Side-chain replacements in a minibinder against Alistipes sigma-70

The target, RNA polymerase subunit sigma-70 from Alistipes, possibly in part: MAPEDQLLLKAISEGNHLAFEKLYKEYFAKSYSFALYFTHSEELSKEVVAEVFLSFWKNRESLCKVKSIDSYLYVSIRNQALSMLRKKSCIRQEPIELFTLHIAAEGDDPEDKVLHEELESLVEKAFGQLPERCRMIYYLIKEERKSYREVADLLGISERTINSQMTIAKRKLTAILRDYFSSGRTPSKK

The starting binder, 93 residues long: SDDELLPIDFVRLFRRLIFLLQELIDENKKEEDEDDDDDDEEDKEESKRLKKNMKEFLKAVIRFLKKMVKIFGLDPEVVKELEKELKEAMKMI

This is the structural model for those sequences.
């Protein structure tokens, strides 16, 4: 952690509101992006970030033990987002139907609707069965375009641990896809 | 209206799909290189069926991607990248 960040955390732990505001401004966009990954909702993401930063300020006297602001915020955002999703509802069973409605409004071709539903179902099944840590690593590497080193620093784990998790993920994903394609599931032809 | 899918959501779907297919393709090639003389006929037929189903699936996905470009106005450079990756994955099967 950079010396400037350590000085910032020390000032916050002593009750400095300006230091806290600086941290908030510096980390808000990244925190919001993390929250959006879990919630898929701008409104809920704003709530998650607000609660996380409120809690960060409330527990500010413990900040001297923080080794990385990124890691602390990441863990806090993940936990808060999952907590709020569990409290809000079981809406996870409905995303495919929303996709279908949007496709039906434009496409005349029923094959496009069936293919879209099949693609979403396959992706959701595959990634939904991964351990949450593996999904997170995929997101950071493939969607946020971070290096293994950056992800290791962010999550507070070794690059060796990242490689081990990716090996486990590859085996699980391969098994799911092999089962899918071996069962004869292909998009219907015209 | 807030429930409509955004173009970025389609890009995410295709990128996740490409990742899944690449992992399966890479694993299948590793198995073929390691099991060169003890394969029985049933395993060889299952592997051929798997490859056939994957190729048919990829062809449908590429057609779907091209249609989605017109419907949702996806970024042309992102679409070219996705289409290139899908076609390369199909060659590797």
């Amino acid at each position: 952690m950079a010396p400037e960040d350590q000085l910032l955390l020390k000032a916050i732990s002593e009750g400095n509101h300006l230091a806290f505001e600086k941290l908030y401004k510096e980390y808000f966009a990244k925190s919001y992006s993390f929250a959006l990954y879990f919630t898929h909702s701008e409104e809920l993401s704003k709530e998650v970030v607000a609660e996380v930063f409120l809690s960060f300020w409330k527990n500010r006297e413990s900040l001297c033990k923080v080794k990385s602001i990124d890691s602390y915020l990441y863990v806090s955002i993940r936990n808060q987002a999952l907590s709020m999703l569990r409290k809000k509802s079981c809406i996870r069973q409905e995303p495919i139907e929303l996709f279908t409605l949007h496709i039906a409004a434009e496409g005349d071709d029923p094959e496009d609707k069936v293919l879209h539903e099949e693609l979403e179902s396959l992706v959701e099944k595959a990634f939904g069965q991964l351990p949450e840590r593996c999904r997170m690593i995929y997101y950071l590497i493939k969607e946020e375009r971070k290096s293994y080193r950056e992800v290791a620093d962010l999550l507070g784990i070794s690059e060796r641990t990242i490689n081990s998790q990716m090996t486990i993920a590859k085996r699980k994903l391969t098994a799911i896809l092999r089962d899918y394609f071996s069962s004869g599931r292909t998009p219907s032809k015209k | 209206s807030d429930d409509e899918l955004l173009p970025i959501d389609f890009v995410r779907l295709f990128r996740r799909l490409i990742f899944l297919l690449q992992e399966l393709i890479d694993e299948n090639k590793k198995e073929e290189d390691e099991d060169d003389d003890d394969d029985d006929e049933e395993d060889k037929e299952e592997s051929k069926r798997l490859k056939k189903n994957m190729k048919e699936f990829l062809k449908a996905v590429i057609r779907f991607l091209k249609k989605m470009v017109k419907i949702f106005g996806l970024d042309p450079e992102v679409v070219k990248e996705l289409e290139k990756e899908l076609k390369e994955a199909m060659k590797m099967i």

The binder's first two helices lie against a largely helical site. The site's hydrophobic middle includes target Leu119, Val123, Phe127, Leu177 and Phe181, and its charged rim includes Asp112, Lys142, Glu143, Lys170 and Arg178. All structures and binding outcomes here are computational predictions, not experimental measurements. Each variant is compared with the parent, the best design up to that point. Replaced residues are always the binder's, and the partners they touch are the target's.

The first variant changes Phe57 to Gly, removing a second-helix ring that rests against Leu119, Tyr180, Phe181 and Pro187. Our calculations indicate that this disfavors complex formation. No reliable pose emerges, probably because glycine leaves a hydrophobic hollow unfilled and also loosens the helix.

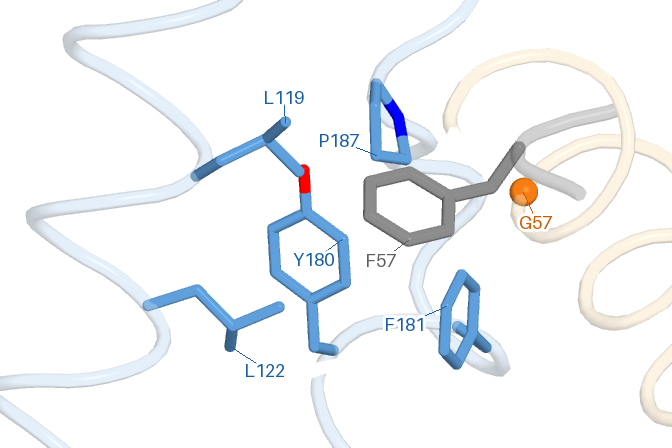
Phe57 to Gly with target Leu119, Tyr180 and Phe181 (in all close-ups, old side chain gray, new one orange, target residues blue). Throughout, dashed lines are the polar contacts of just the one model drawn; the text follows the consensus of the predictions, so the two can differ.

Next come Phe10 to Leu, Leu17 to Gln, Leu50 to Tyr and Val61 to Leu. In the parent, Phe10 touches Ile103 and His116, Leu17 touches Leu119 and Val123, Leu50 meets Phe181, and Val61 meets Leu119. Their predicted effect on binding is to weaken it. The model cannot place this variant with confidence. A polar glutamine facing hydrophobic residues is a plausible cause, but it is not tested alone.

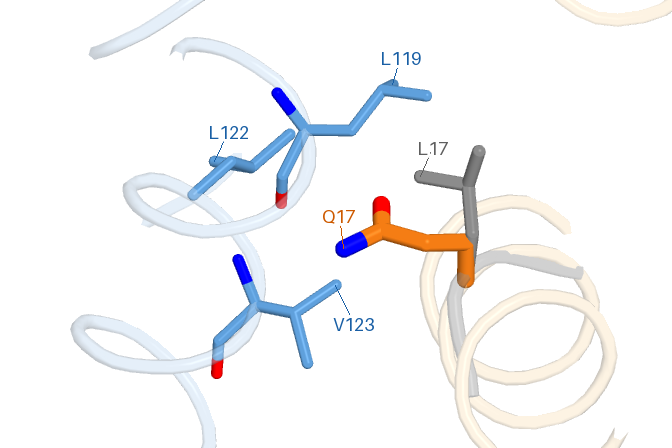
Leu17 to Gln, laid onto the parent's pose, with target Leu119, Leu122 and Val123.

Another variant combines Asp3 to Gln, Leu20 to Ile, Glu23 to Arg and Glu27 to Asp, all in the first helix. Asp3 has no steady partner, Leu20 nestles among Val123, Ala126, Phe127, Leu173 and Leu177, Glu23 touches Lys170, and Glu27 touches Thr174. Modelled engagement of the target wanes, and the pose is uncertain. Arginine may be repelled by Lys170, or isoleucine may fit leucine's pocket poorly.

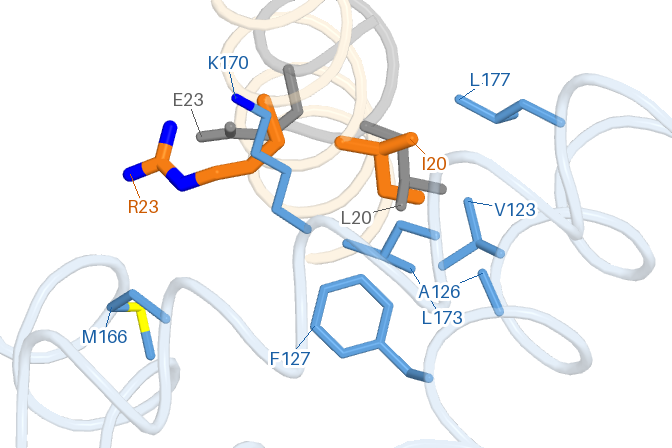
Leu20 to Ile and Glu23 to Arg with target residues including Val123, Phe127, Lys170 and Leu173.

Phe57 to Ala returns to the ring beside Leu119, Tyr180, Phe181 and Pro187. The computed result is weaker binding, with no dependable pose. Alanine suits a helix, so the missing bulk probably matters more here than backbone flexibility.

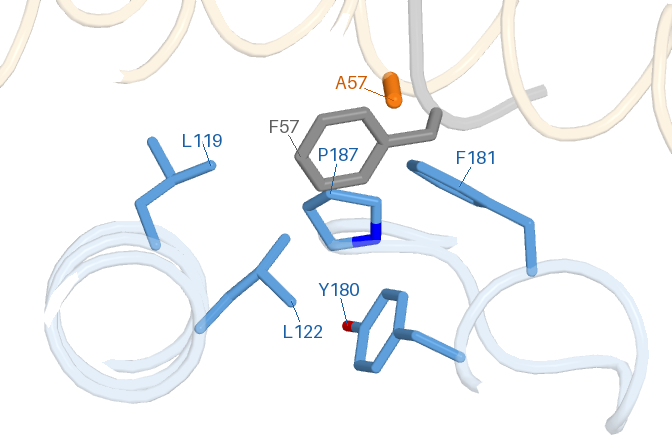
Phe57 to Ala with target Leu119, Tyr180, Phe181 and Pro187.

Glu4 to Gln removes a charge near the binder's N terminus, where Glu4 touches His102. Set against the parent, the predicted affinity comes out about even. The pose shifts, Gln4 only grazes Ile103, and binder Arg16 and Asn53 add contacts with Glu143 and Gly184. This peripheral charge seems to contribute little.

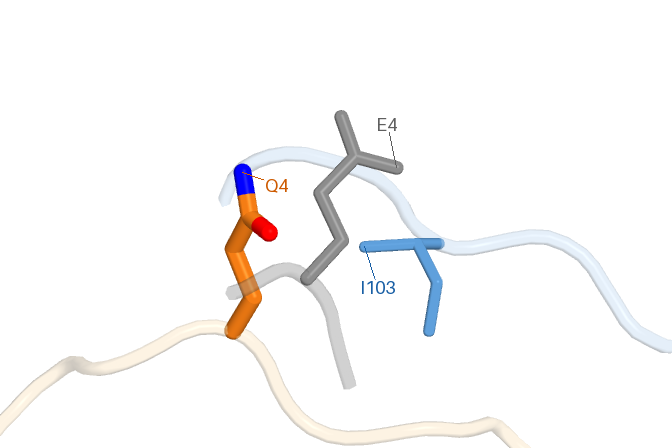
Glu4 to Gln, with the old binder laid onto the new pose, beside target Ile103.

Phe57 to His puts a smaller, polar ring in place of the one contacting Leu119, Tyr180, Phe181 and Pro187. Relative to the parent, it weakens the modelled association, and again no pose can be trusted. Together with glycine and alanine, it suggests that this hollow needs both size and hydrophobicity.

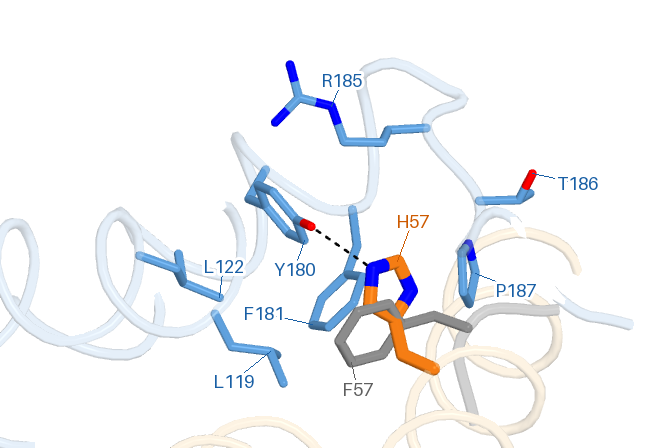
Phe57 to His with target residues including Leu119, Tyr180, Phe181 and Pro187.

Glu23 to Asp shortens the acid that touches Lys170 by one methylene. Our calculations indicate that this strongly favors complex formation. Asp23 keeps the Lys170 contact and adds a hydrogen bond to Tyr138 and a salt bridge to Lys142. Binder Phe19 trades Leu173 for Glu143, while Glu4 and Ala60 lose contacts. The shorter side chain seems to hold its carboxylate where tyrosine and lysine can both reach it. This variant becomes the parent.

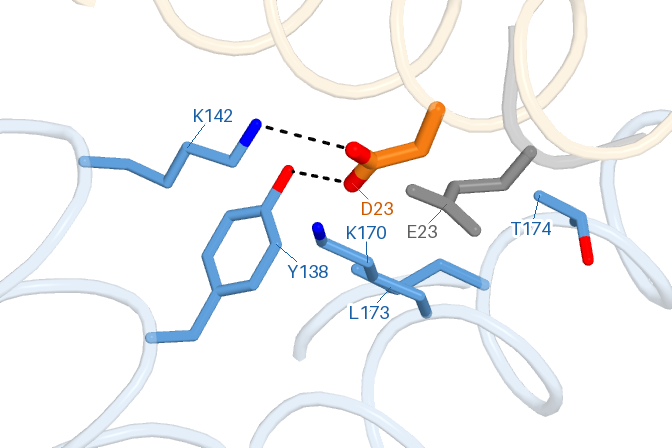
Glu23 to Asp with target residues including Tyr138, Lys142 and Lys170.

Asn53 to Thr alters a second-helix residue that hydrogen-bonds to the backbone of Phe181. Its expected effect on binding is to weaken it. Thr53 still touches Phe181, but the hydrogen bond is gone, probably because the short, branched side chain cannot reach as the amide does.

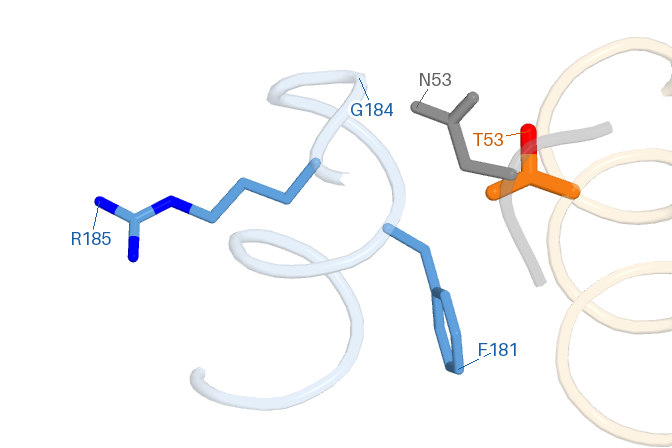
Asn53 to Thr with target Phe181, Gly184 and Arg185.

Asp9 to Asn neutralizes a first-helix residue with no steady partner. Predicted engagement of the target intensifies. Asn9 hydrogen-bonds to Glu42 and touches Phe99. Nearby, binder Asp2 pairs with Lys46, Leu5 reaches Tyr32 and Leu6 reaches Phe99. An amide can donate a hydrogen bond to a glutamate that would repel aspartate, which may let this end of the helix settle. Asn9 joins Asp23 in the parent.

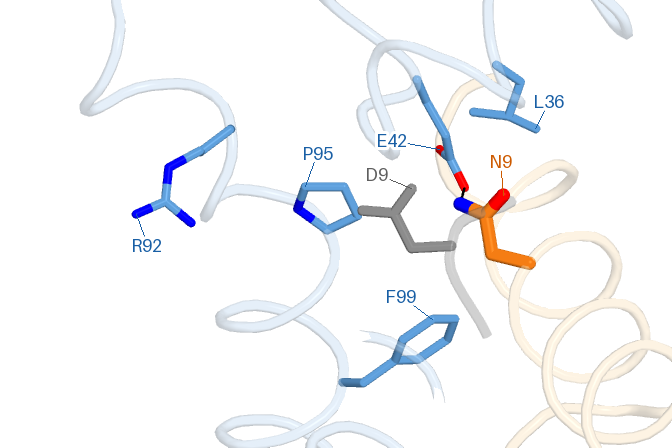
Asp9 to Asn with target residues including Leu36, Glu42 and Phe99.

The next variant carries Leu5 to His, Arg16 to Tyr, Leu21 to Ile and Asp23 to Gln. Leu5 lies against Tyr32 and Glu42, Arg16 against Val123 and Phe127 while pairing with Glu143, and Leu21 against Phe181. Asp23 engages Tyr138, Lys142 and Lys170. The computed result is much weaker binding. His5 has no steady partner, Tyr16 touches Tyr37, Val123, Phe127 and Tyr138, and Ile21 retains Phe181. Gln23 merely brushes Lys170 and Thr174. Losing Asp23's polar bonds is a likely cause, although Arg16's salt bridge disappears too.

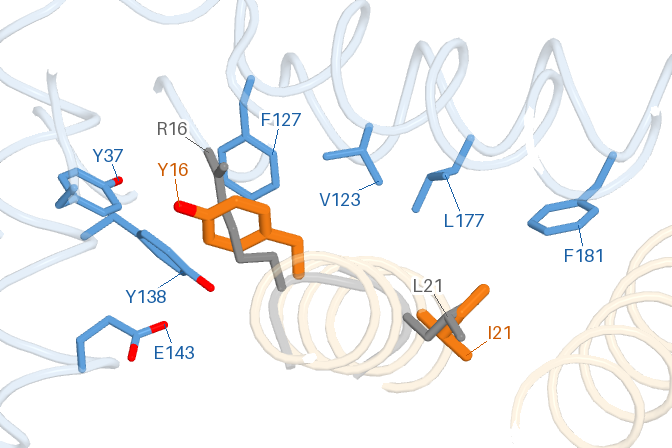
Arg16 to Tyr and Leu21 to Ile with target residues including Tyr37, Phe127, Glu143 and Phe181.

Leu5 to Tyr, Arg12 to Met, Leu50 to Met and Ala60 to Ser arrive together. Leu5 touches Tyr32 and Glu42, Arg12 touches Tyr37, Leu50 touches Arg178 and Phe181, and Ala60 skims Leu115, Pro187 and Ser188. Predicted affinity comes out about level with the parent's, and the parent is kept. Tyr5 meets Phe28, Tyr32 and Lys46, Met12 meets Ser33 and Leu36, Met50 retains leucine's partners, and Ser60 reaches Leu115. Binder Ile8 and Asn9 gain Tyr32, but Leu6, Arg16 and Leu17 lose contacts, so gains and losses may cancel.

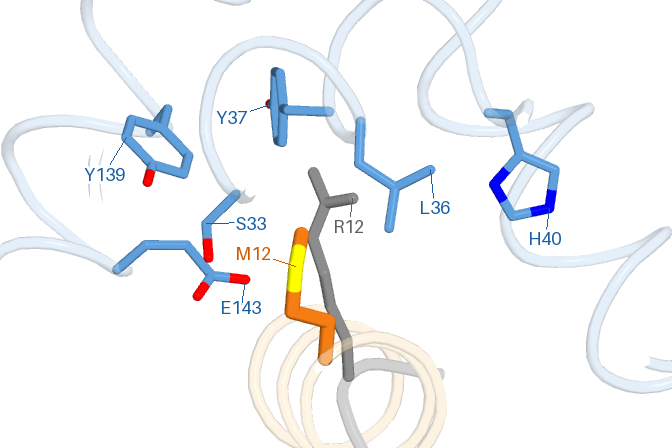
Arg12 to Met with target residues including Ser33, Leu36 and Tyr37.

Then come Leu20 to Arg, Asp23 to Gln, Glu31 to Asp and Leu50 to Arg. Leu20 fills the pocket by Phe127 and Leu173, Asp23 bonds to Tyr138 and Lys142, Glu31 pairs with Arg178, and Leu50 touches Arg178 and Phe181. The modelled association is greatly weakened, and no credible pose remains. Burying a charge at position 20, placing one beside Arg178 and removing Asp23's carboxylate could each contribute.

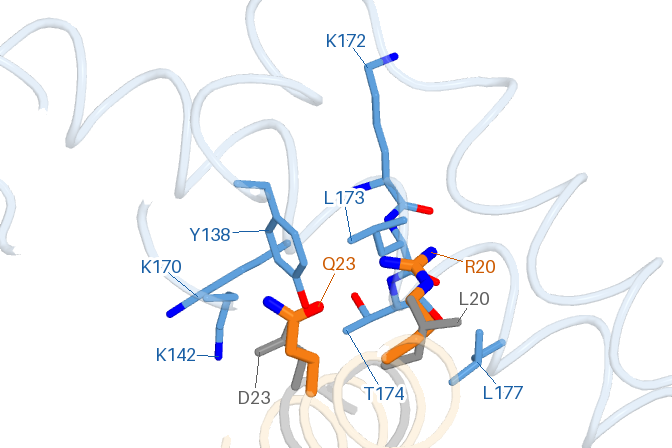
Leu20 to Arg and Asp23 to Gln, laid onto the parent's pose, with target residues including Tyr138, Lys142 and Leu173.

Ile8 to Leu changes a first-helix residue that makes no lasting target contact. Our calculations indicate that this is roughly neutral toward complex formation. Leu8 finds no partner either, which probably explains the indifference. Ile8 stays.

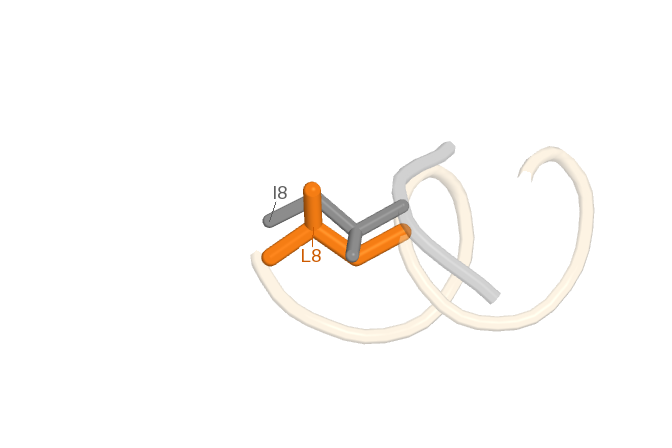
Ile8 to Leu, with no target residue close enough to draw.

A further variant has Asn28 to Asp, Arg49 to Tyr, Leu50 to Phe and Lys67 to Gln. Asn28 hydrogen-bonds to Arg178 and Arg49 to the backbone of Ser182. Leu50 touches Arg178 and Phe181, and Lys67 pairs with Asp109 and Asp112. Their predicted effect is to leave binding about as it is, and none is kept. Asp28 forms a salt bridge with Arg178 and Phe50 holds leucine's partners, while Tyr49 and Gln67 make only glancing contacts. The new ion pair may offset the lost ones.

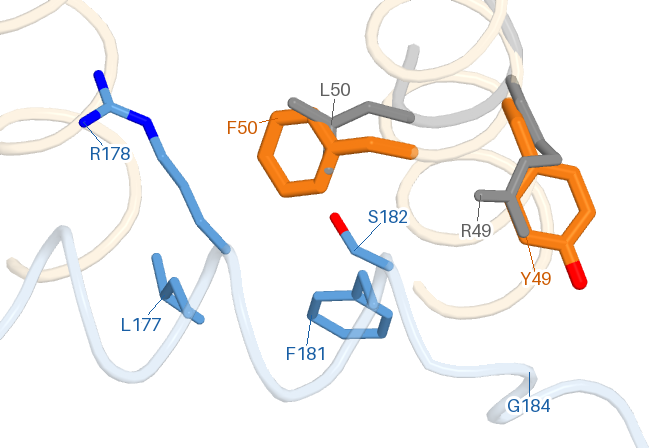
Leu50 to Phe and Arg49 to Tyr with target residues including Arg178, Phe181 and Ser182.

Ile8 to Leu reappears with Phe10 to Tyr, Arg12 to Leu and Ala60 to Ile. In the parent, Ile8 is free, Phe10 touches Phe99, Arg12 touches Tyr37, and Ala60 skims Leu115, Pro187 and Ser188. Modelled engagement of the target intensifies. Leu8 now lies against Ala29 and Tyr32, Tyr10 against Ile103 and His116, Leu12 against Tyr32 and Ser33, and Ile60 against Leu115. Asn9 adds a hydrogen bond to Tyr32, while Arg16 loses its salt bridge to Glu143. Broader hydrophobic contact is the likely reason, but no single replacement can be credited, and Leu8 alone is neutral. All four are kept.

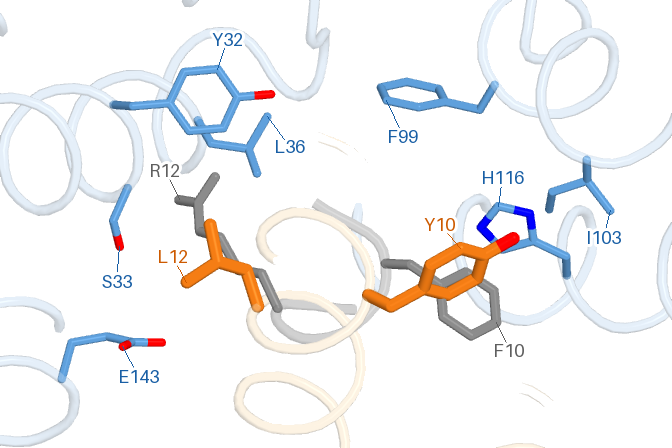
Arg12 to Leu and Phe10 to Tyr with target residues including Tyr32, Ser33, Ile103 and His116.

That variant is the best overall, with a confidently modelled interface and much stronger predicted binding than the start. It carries Leu8, Asn9, Tyr10, Leu12, Asp23 and Ile60.

Its sequence is: SDDELLPLNYVLLFRRLIFLLQDLIDENKKEEDEDDDDDDEEDKEESKRLKKNMKEFLKIVIRFLKKMVKIFGLDPEVVKELEKELKEAMKMI

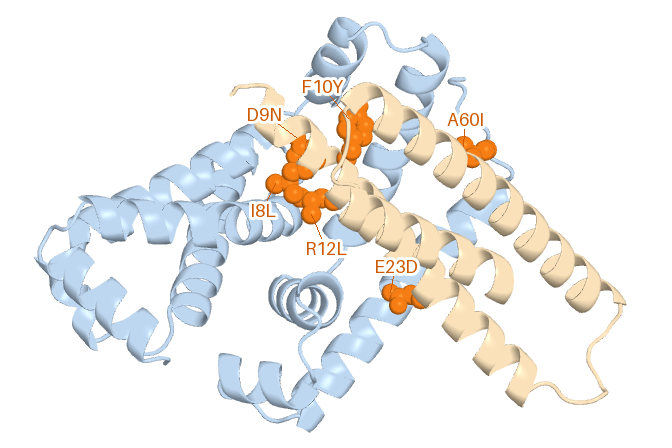
The final complex, with the target pale blue, the binder pale orange and side chains that differ from the start as orange spheres.

The predictions favor a hydrophobic center with precisely placed polar groups around it. Binder position 57 needs a large nonpolar side chain like phenylalanine against target Leu119, Tyr180 and Phe181. Position 23 prefers aspartate for target Tyr138 and Lys142, position 9 asparagine for Glu42, and position 53 asparagine for the Phe181 backbone. With evidence only from combined replacements, the predictions also favor keeping binder Leu17 and Leu20, covering target Tyr32 with leucines at 8 and 12, and reaching target Leu115 with Ile60. Binder position 4 tolerates glutamine, and 50 appears to accept methionine or phenylalanine.

The predictions disfavor small or polar residues at binder position 57, threonine at 53 and an acid at 9. Less certainly, they argue against polar or charged side chains at 17 and 20, and against giving up the negative charge at 23.